Biochemist: The target is a fungal glutaredoxin-like protein: MRASSHLLQQACRITLFTRENCGLCTRAKSALSAVWDSRPFEYREVDIVKPEARRWRDLYDFDVPVAHISKTGAPEEDPKLASAAVKLMHRFTPEDVKAKMDAVEATPLKP

The starting design is a 73-residue minibinder: SEEEVRDFMNTFRRRWREENPGASEQQQQQAERIARRVLRRYLRQNGPPESYGELYKQIERVVEQELQQQQQQ

Modelled complex:
């Protein structure tokens, strides 16, 4: 039986809601980069200033940076479901990120 | 802290104006006065919230109520 490549699969997707000229957002990116070096994840950014992100800006303009942590196979991010998302806000460390990744990986993905 | 108040109020001014385009300059200024007072009280009693966006919703309701009361005088 050949070894499976599943051990190389990224378990989590992290979506960072951010904007330019945001010192905390820069620090959040650094924390995510530190985690990625040892524990890769699928990474996505949403720039809340862009017109297509208006619903995300309405939710998070007081709170950026915001990171949603989900399984890689989870449905696309939907602003209507944001209140239930596993997330970190404002200031978070690599340790905070890893703890959320652990929690997400421990939860079964719904069919 | 006064930095947290300042940052919140900068976003509040922009957001509230977008949501209340018919409001007069006087109503805008009064809304900001009410919001700052409520925010400072909240932070003194509770410290920083988990979400400032959720706090905004609570503060906006207070602002609306107080502005309506002032219009009824």
């Amino acid at each position: 039986m050949r070894a499976s490549s599943h051990l190389l699969q990224q378990a989590c997707r992290i979506t960072l809601f951010t904007r330019e000229n945001c010192g905390l957002c820069t620090r959040a990116k650094s924390a995510l980069s530190a985690v990625w070096d040892s524990r890769p994840f699928e990474y996505r950014e949403v720039d809340i200033v862009k017109p297509e992100a208006r619903r995300w800006r309405d939710l998070y303009d007081f709170d950026v940076p915001v990171a949603h942590i989900s399984k890689t196979g989870a449905p696309e991010e939907d602003p209507k479901l944001a209140s239930a998302a596993v997330k970190l806000m404002h200031r978070f460390t690599p340790e905070d990120v890893k703890a959320k990744m652990d929690a997400v990986e421990a939860t079964p993905l719904k069919p | 802290s006064e930095e947290e108040v300042r940052d919140f109020m900068n976003t509040f001014r922009r957001r509230w104006r977008e949501e209340n385009p018919g409001a007069s300059e006087q109503q805008q200024q009064q809304a900001e006065r009410i919001a700052r007072r409520v925010l400072r009280r909240y932070l003194r009693q509770n410290g920083p919230p988990e979400s400032y966006g959720e706090l905004y919703k609570q503060i906006e309701r207070v602002v609306e109520q107080e502005l309506q009361q002032q219009q009824q005088q």

Where do they meet?

Structural biologist: Around a target loop holding Asp61, Phe62 and Asp63. Phe8, Thr11 and Arg15 from the binder's first helix, and Tyr52 and Tyr56 from its third, surround Phe62. Binder Ser51 and the backbone of Tyr52 and Gly53 hydrogen-bond to Asp63, while binder Glu18 pairs with target Arg54. All structures and binding effects here are computed, not measured.

Biochemist: Does the Asp7→Asn mutant improve predicted binding?

Structural biologist: Yes, and the change is carried forward. Neither side chain at this first-helix position holds a steady target contact, so the benefit may be indirect. Elsewhere, binder Glu3 gains a salt bridge to target Arg91, and binder Tyr52 settles against target His90.

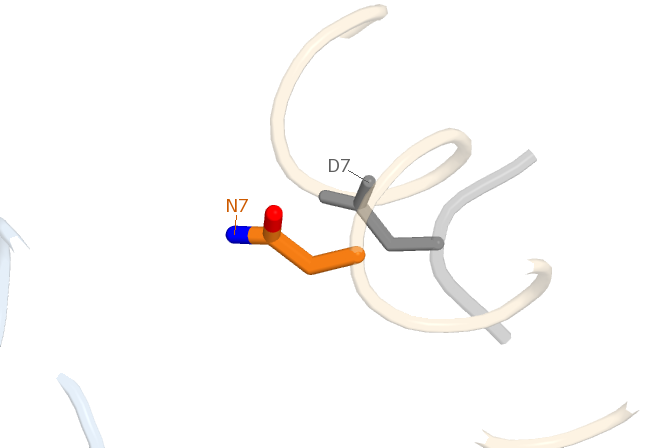
Asp7→Asn, with the old side chain gray and the new one orange; target residues, blue in these close-ups, are too distant to appear here. Dashes in these pictures mark polar contacts in a single prediction; some don't hold up in repeat predictions, and the text doesn't count them.

Biochemist: Is binding preserved, improved or reduced by Thr11→Glu + Phe12→Val?

Structural biologist: Greatly reduced in the prediction, with no reliable placement of the binder. Thr11 rests against target Asp61 and Phe62, whereas Phe12 only grazes Phe62. A carboxylate beside Asp61 could be repelled, but this mutant cannot separate the changes.

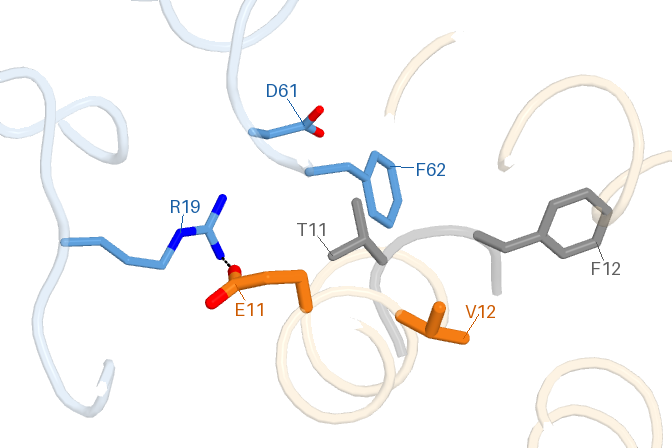
Thr11→Glu + Phe12→Val, with target Arg19, Asp61 and Phe62.

Biochemist: Does Phe12→Ile + Arg14→Lys weaken or strengthen binding?

Structural biologist: It is predicted to weaken it sharply, leaving the docking uncertain. Binder Arg14 forms a salt bridge with target Asp61, despite sitting near target Arg19. Lysine keeps the charge with less reach, and losing the Phe12 ring might disturb the binder's own core. Either could be responsible.

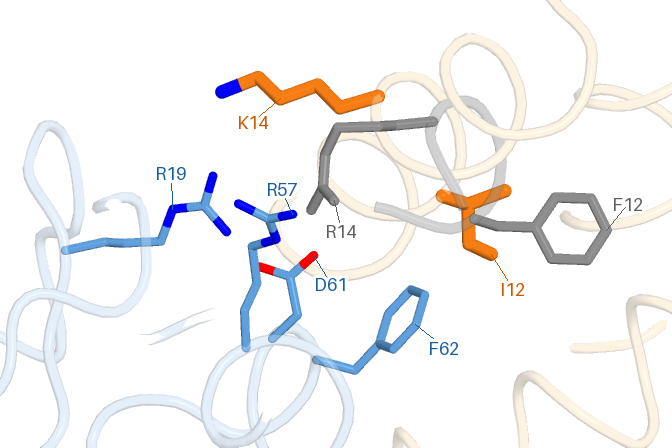
Phe12→Ile + Arg14→Lys, with target Arg19, Arg57, Asp61 and Phe62.

Biochemist: Is Arg14→Phe + Tyr56→Phe tolerated?

Structural biologist: No, predicted affinity falls, and again there is no trustworthy arrangement to inspect. Phe14 cannot form the salt bridge to target Asp61, and position 56, which lies against target Phe62, loses its hydroxyl. Their separate effects are unknown.

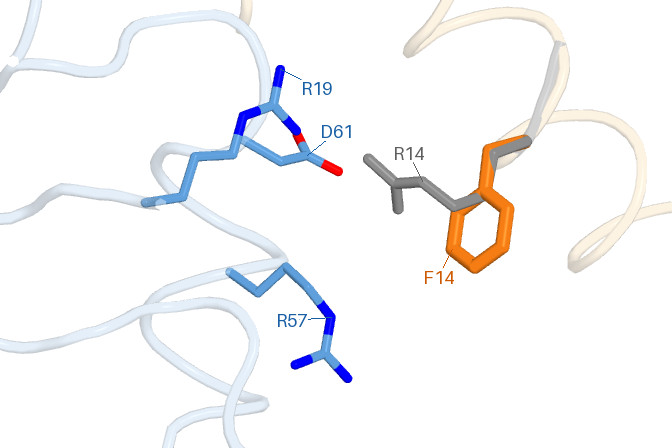
Arg14→Phe, with the mutant laid onto the earlier design's pose beside target Arg19, Arg57 and Asp61.

Biochemist: Suppose I claim Pro49→Leu beats the best design so far. Do you agree?

Structural biologist: I disagree; it is expected to bind worse. Pro49, in a binder loop, just brushes target His90, while Leu49 hydrogen-bonds to it through the backbone. That doesn't explain the loss, though proline's rigidity may help shape the loop.

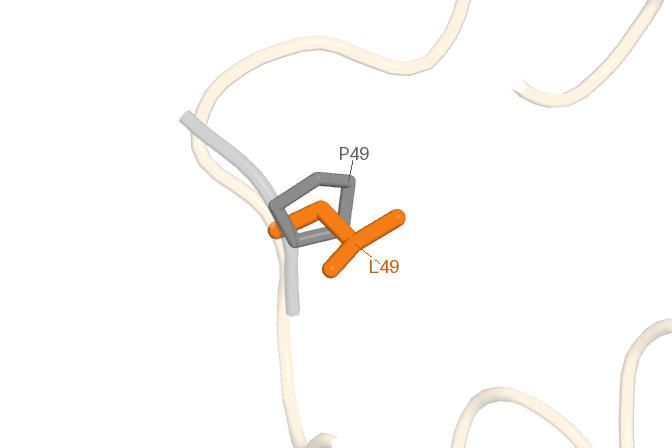
Pro49→Leu, with no target residue close enough to draw.

Biochemist: Is Arg15→Tyr an upgrade?

Structural biologist: No, a predicted downgrade. Binder Arg15 lies against target Phe62 and hydrogen-bonds to the backbone of Asp58. Tyrosine keeps the Phe62 contact but bonds to Asp61 instead, and binder Glu4 meets target Arg91. A flexible, positive side chain probably suits this acidic stretch better.

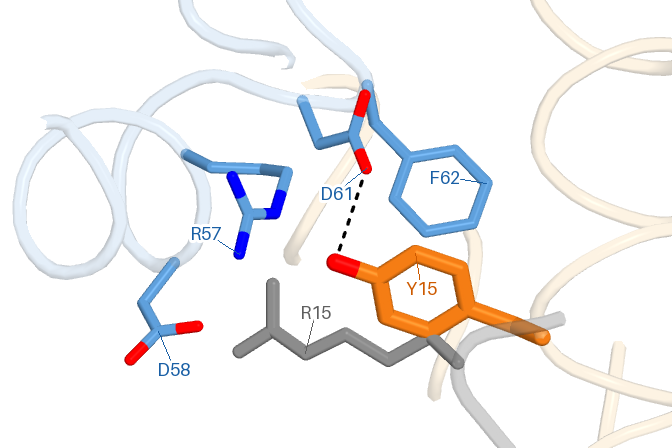
Arg15→Tyr, with target Arg57, Asp58, Asp61 and Phe62.

Biochemist: Does Glu50→Leu improve binding?

Structural biologist: No, it is modelled as neither better nor worse, and Glu50 stays. This loop residue only skims target Asp63, Met89 and His90, and leucine skims the latter two. Neither seems engaged enough to matter.

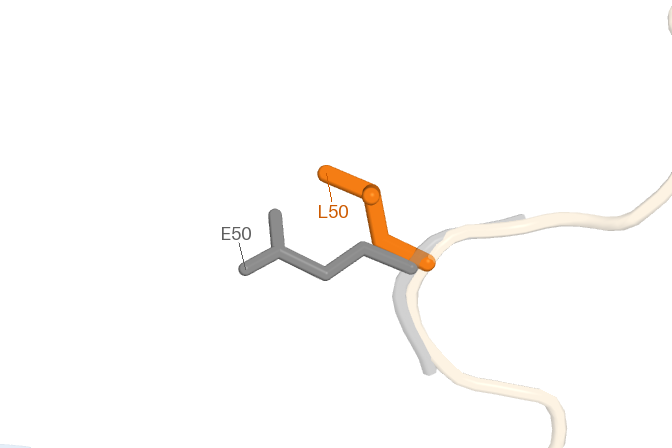
Glu50→Leu, with no target residue close enough to draw.

Biochemist: What happens to binding with Thr11→His?

Structural biologist: It drops steeply in the prediction, and the binder finds no dependable position. Threonine fits against target Asp61 and Phe62, where a histidine ring may simply be too large.

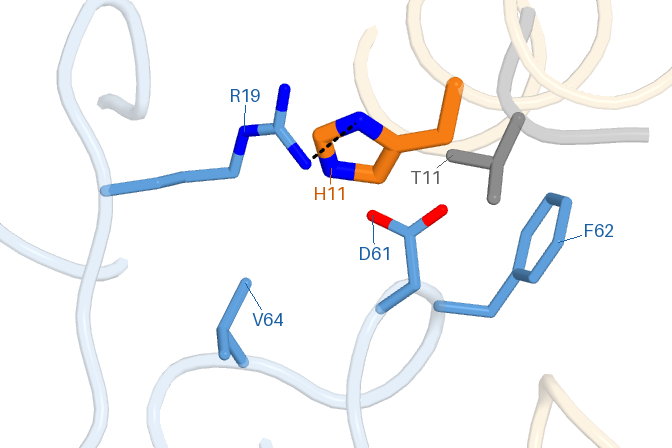
Thr11→His, with target Arg19, Asp61, Phe62 and Val64.

Biochemist: Does Glu3→Trp strengthen or weaken it?

Structural biologist: It weakens predicted binding. Glu3, near the start of the first helix, has a salt bridge to target Arg91, which tryptophan hardly reaches. Complementary charge appears more useful than bulk at this edge.

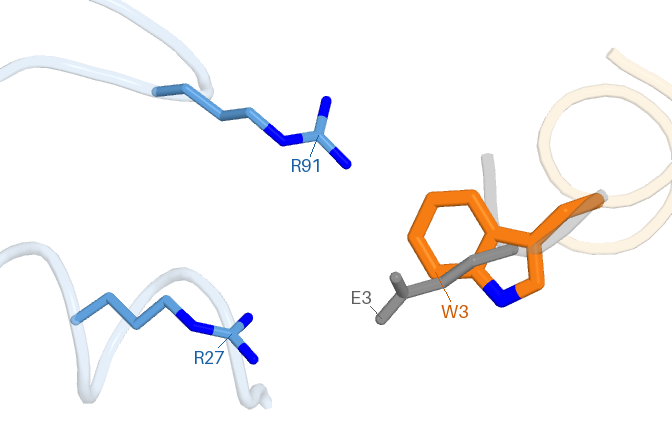
Glu3→Trp, with target Arg27 and Arg91.

Biochemist: Is Glu18→Lys tolerated without loss of affinity?

Structural biologist: No, computed affinity is lost. In the best design so far, Glu18 has no steady target contact, and neither does lysine. Binder Glu3 and Thr11 even gain hydrogen bonds to the target backbone, at Leu24 and Asp61 respectively. The contacts don't explain the result, though nearby target arginines may disfavor a positive charge.

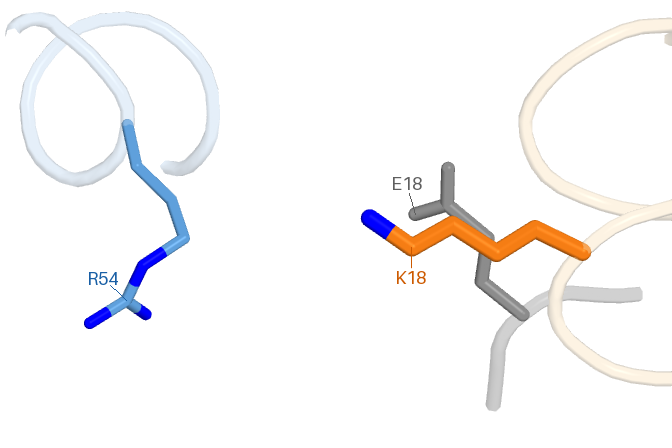
Glu18→Lys, with target Arg54.

Biochemist: Say Thr11→Glu alone makes a better binder. Agree or disagree?

Structural biologist: Disagree; it is predicted to bind far worse, with no credible docking. So this change is damaging even without Phe12→Val. Together with the histidine result, it suggests that the space against target Asp61 and Phe62 needs a small side chain, with negative charge a possible further penalty.

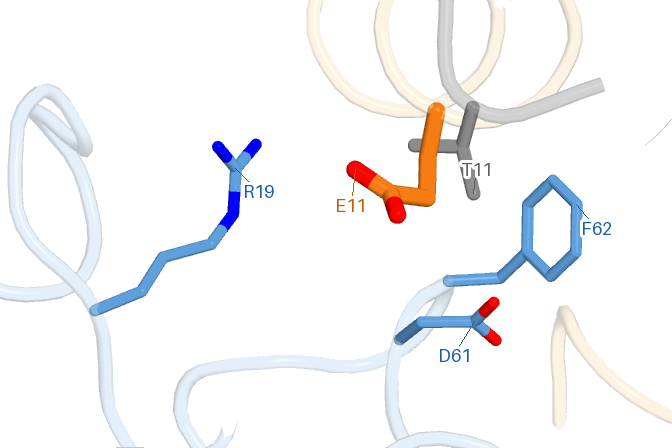
Thr11→Glu, with target Arg19, Asp61 and Phe62.

Biochemist: Is Tyr56→Gly an upgrade on the best design so far?

Structural biologist: Yes, a large predicted upgrade, and it is kept. Tyr56 leans on target Phe62, which glycine scarcely contacts, but the interface rearranges. Binder Glu3 trades its Arg91 salt bridge for contact with target Arg27, Glu4 meets Arg91, and the Asn7 backbone hydrogen-bonds to target Arg19. Binder Arg14 escapes the like charge of Arg19, while Gly53 loses its bond to Asp63. My inference is that the ring was obstructing a better seating.

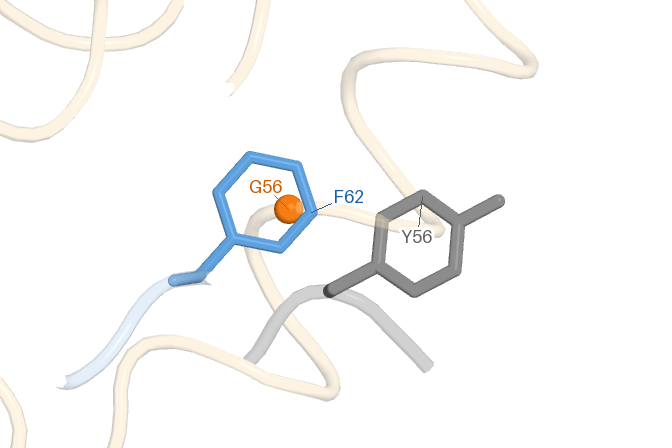
Tyr56→Gly, with target Phe62.

Biochemist: Does Arg14→Asp + Gly53→Arg bring an improvement?

Structural biologist: Yes, predicted binding improves, and both changes go forward. Arg14 touches target Val49 and pairs with Asp61, but sits near positive Arg57. Asp14 instead pairs with target Arg19 and hydrogen-bonds to Asn21, although negative Glu20 is close. In the third helix, Gly53 only grazes target Phe62 and Asp63, whereas Arg53 reaches Leu59 and bonds to the Asp58 backbone.

Binder Asn7 and Thr11 lose their bonds to Arg19, but Asn7 now engages target Cys22 and the Gly23 backbone, and Asn10 meets Asn21. Neither change can take the credit alone.

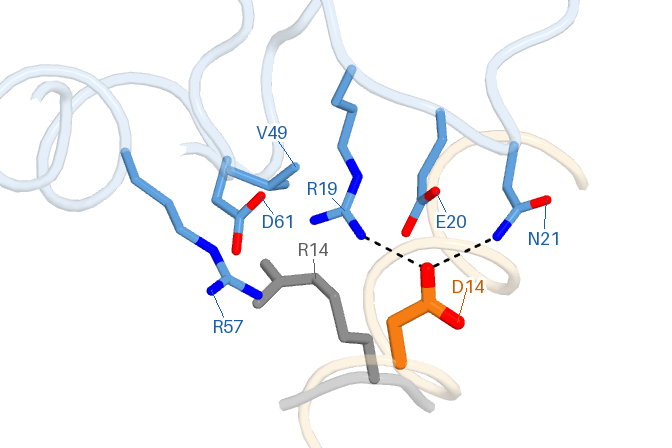
Arg14→Asp, with target Arg19, Glu20, Asn21, Val49, Arg57 and Asp61.

Biochemist: Is binding preserved, improved or reduced after Tyr52→Lys?

Structural biologist: Much reduced, by prediction. Binder Tyr52 touches both target Phe62 and His90, and its backbone bonds to Asp63. Lysine retains only the His90 contact. Binder Arg53 gains a salt bridge to Asp61, but Asn7 loses its Gly23 bond and Asn10 leaves Asn21. The aromatic ring probably anchors this end of the third helix.

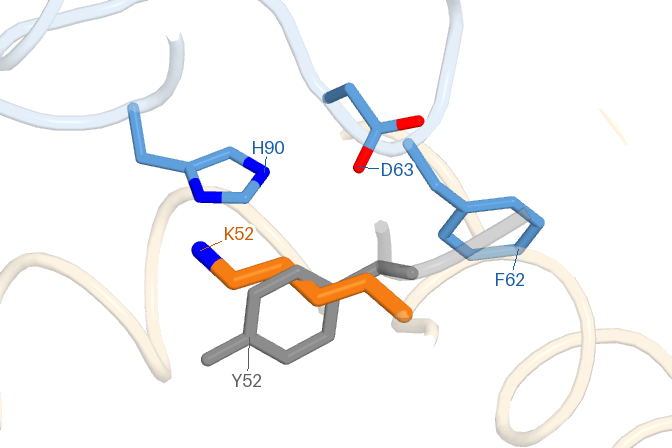
Tyr52→Lys, with target Phe62, Asp63 and His90.

Biochemist: Does Ser51→His weaken or strengthen binding?

Structural biologist: The prediction is weaker binding. Ser51, in the loop before the third helix, hydrogen-bonds to target Asp63, while histidine lies against Met89 instead. The binder's Arg53 backbone picks up Asp63 and Glu3 reaches target Gly23 and Leu24, but Asn7 loses its bond to the Val64 backbone. A small hydroxyl seems the better partner for Asp63.

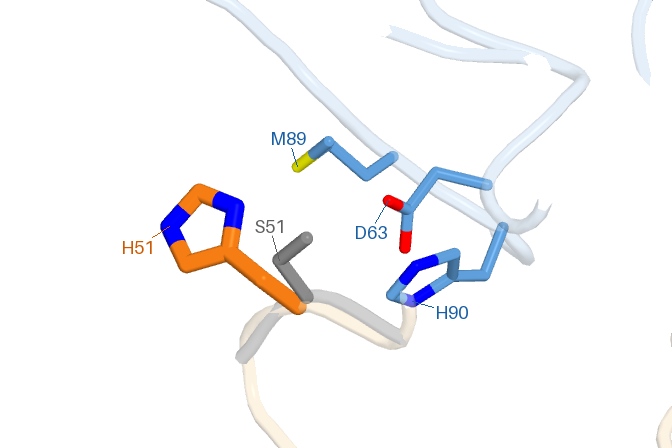
Ser51→His, with target Asp63, Met89 and His90.

Biochemist: Is Glu60→Asp tolerated?

Structural biologist: No, there is a large loss of predicted affinity. Glu60, in the third helix, rests against target Phe62, and aspartate makes no lasting contact. Binder Asn10 and Asp14 also let go of target Asn21. Since the charge is unchanged, length is the likely issue.

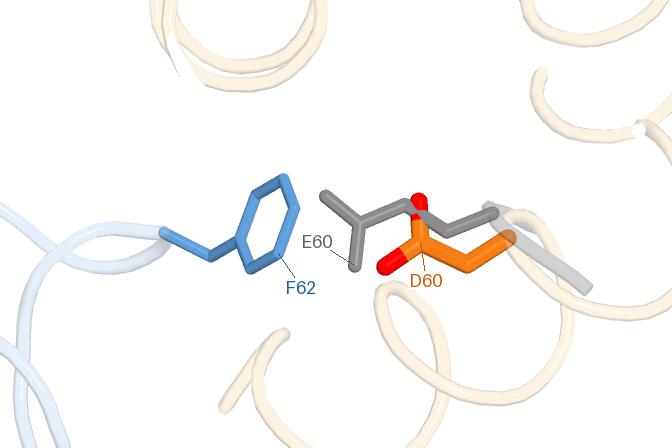
Glu60→Asp, with target Phe62.

Biochemist: And if I claim Glu18→Asp binds better?

Structural biologist: I disagree; it is modelled as worse. Binder Glu18 now forms a salt bridge with target Arg57, which aspartate fails to hold. The Asn7 bond to Gly23 and the Asn10 contact with Asn21 also go. Given the lysine result, this position seems to need both negative charge and reach.

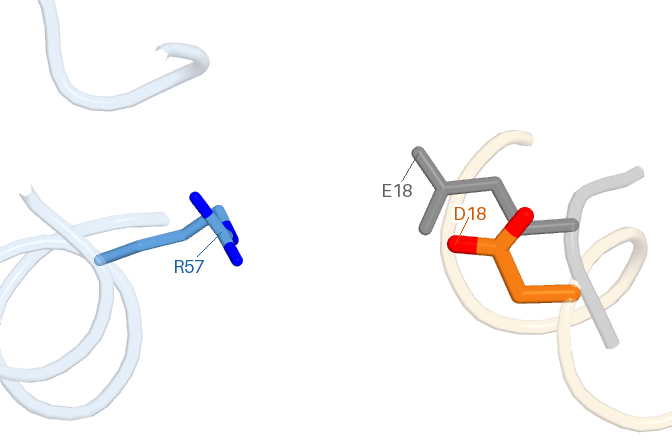
Glu18→Asp, with target Arg57.

Biochemist: Is Arg15→Lys + Tyr52→Phe an upgrade?

Structural biologist: No, a downgrade in the prediction. Lys15 keeps arginine's current salt bridge to target Asp61 and its Phe62 contact, and Phe52 keeps tyrosine's contacts. Farther off, binder Asn7 leaves Cys22 and Gly23, and Asn10 leaves Asn21. The local contacts don't explain the decline or show which change causes it.

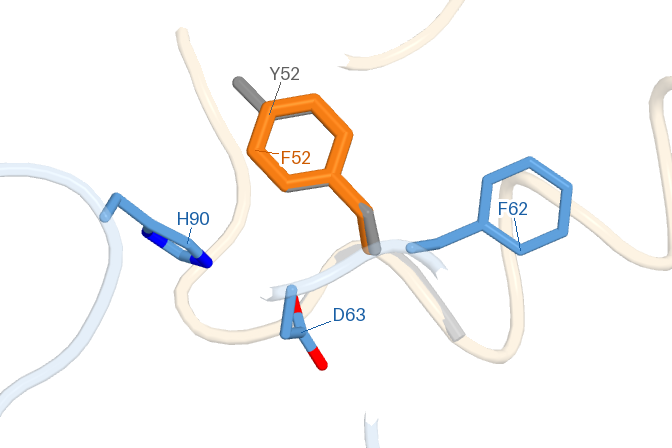
Tyr52→Phe, with target Phe62, Asp63 and His90.

Biochemist: Does Phe8→Met improve binding?

Structural biologist: No, it is a large predicted regression. Both side chains touch target Phe62 from the first helix, and the contact lost is elsewhere, between binder Asp14 and target Asn21. That hardly explains so large a drop, but a rigid ring may support Phe62 better than flexible methionine does.

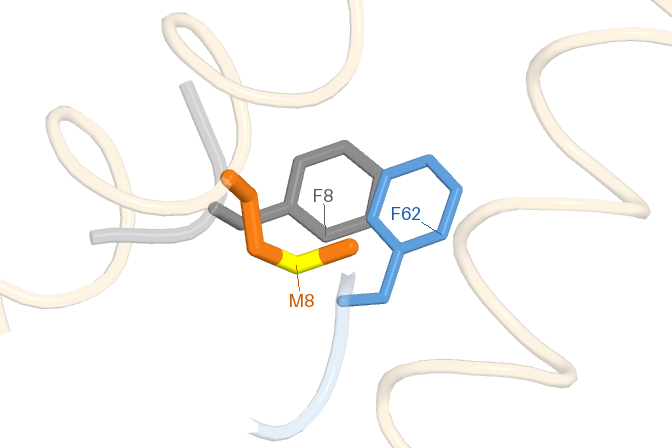
Phe8→Met, with target Phe62.

Biochemist: Which design is best overall?

Structural biologist: The one with Asp7→Asn + Arg14→Asp + Gly53→Arg + Tyr56→Gly. It is predicted to bind far better than the start, and its interface is modelled with confidence. Its sequence is: SEEEVRNFMNTFRDRWREENPGASEQQQQQAERIARRVLRRYLRQNGPPESYRELGKQIERVVEQELQQQQQQ

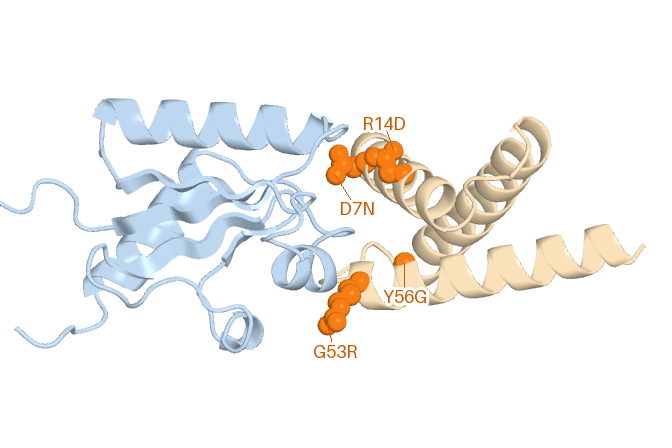
The final complex, with the target pale blue, the binder pale orange and the side chains that differ from the start as orange spheres.

Biochemist: So what does this target want from a binder?

Structural biologist: The predictions favor a close fit around target Phe62, built from the binder's aromatic Phe8 and Tyr52, small Thr11, and long Arg15 and Glu60. They favor glycine over tyrosine at 56, even though the ring touches Phe62.

Around that center, they favor matched charges: binder Glu3 with target Arg27, Asp14 with Arg19, Arg15 with Asp61, and Glu18 with Arg57. Small polar residues add hydrogen bonds, Ser51 to target Asp63 and Asn7 to the backbone of Gly23, Leu24 and Val64. Arg53 reaches the Asp58 backbone, though its benefit is seen only together with Asp14.

The predictions argue against enlarging 11 or 51, shortening the glutamates at 18 and 60, giving up the rings at 8 and 52, removing the charges at 3 and 15, reversing the one at 18, or swapping Pro49 for leucine.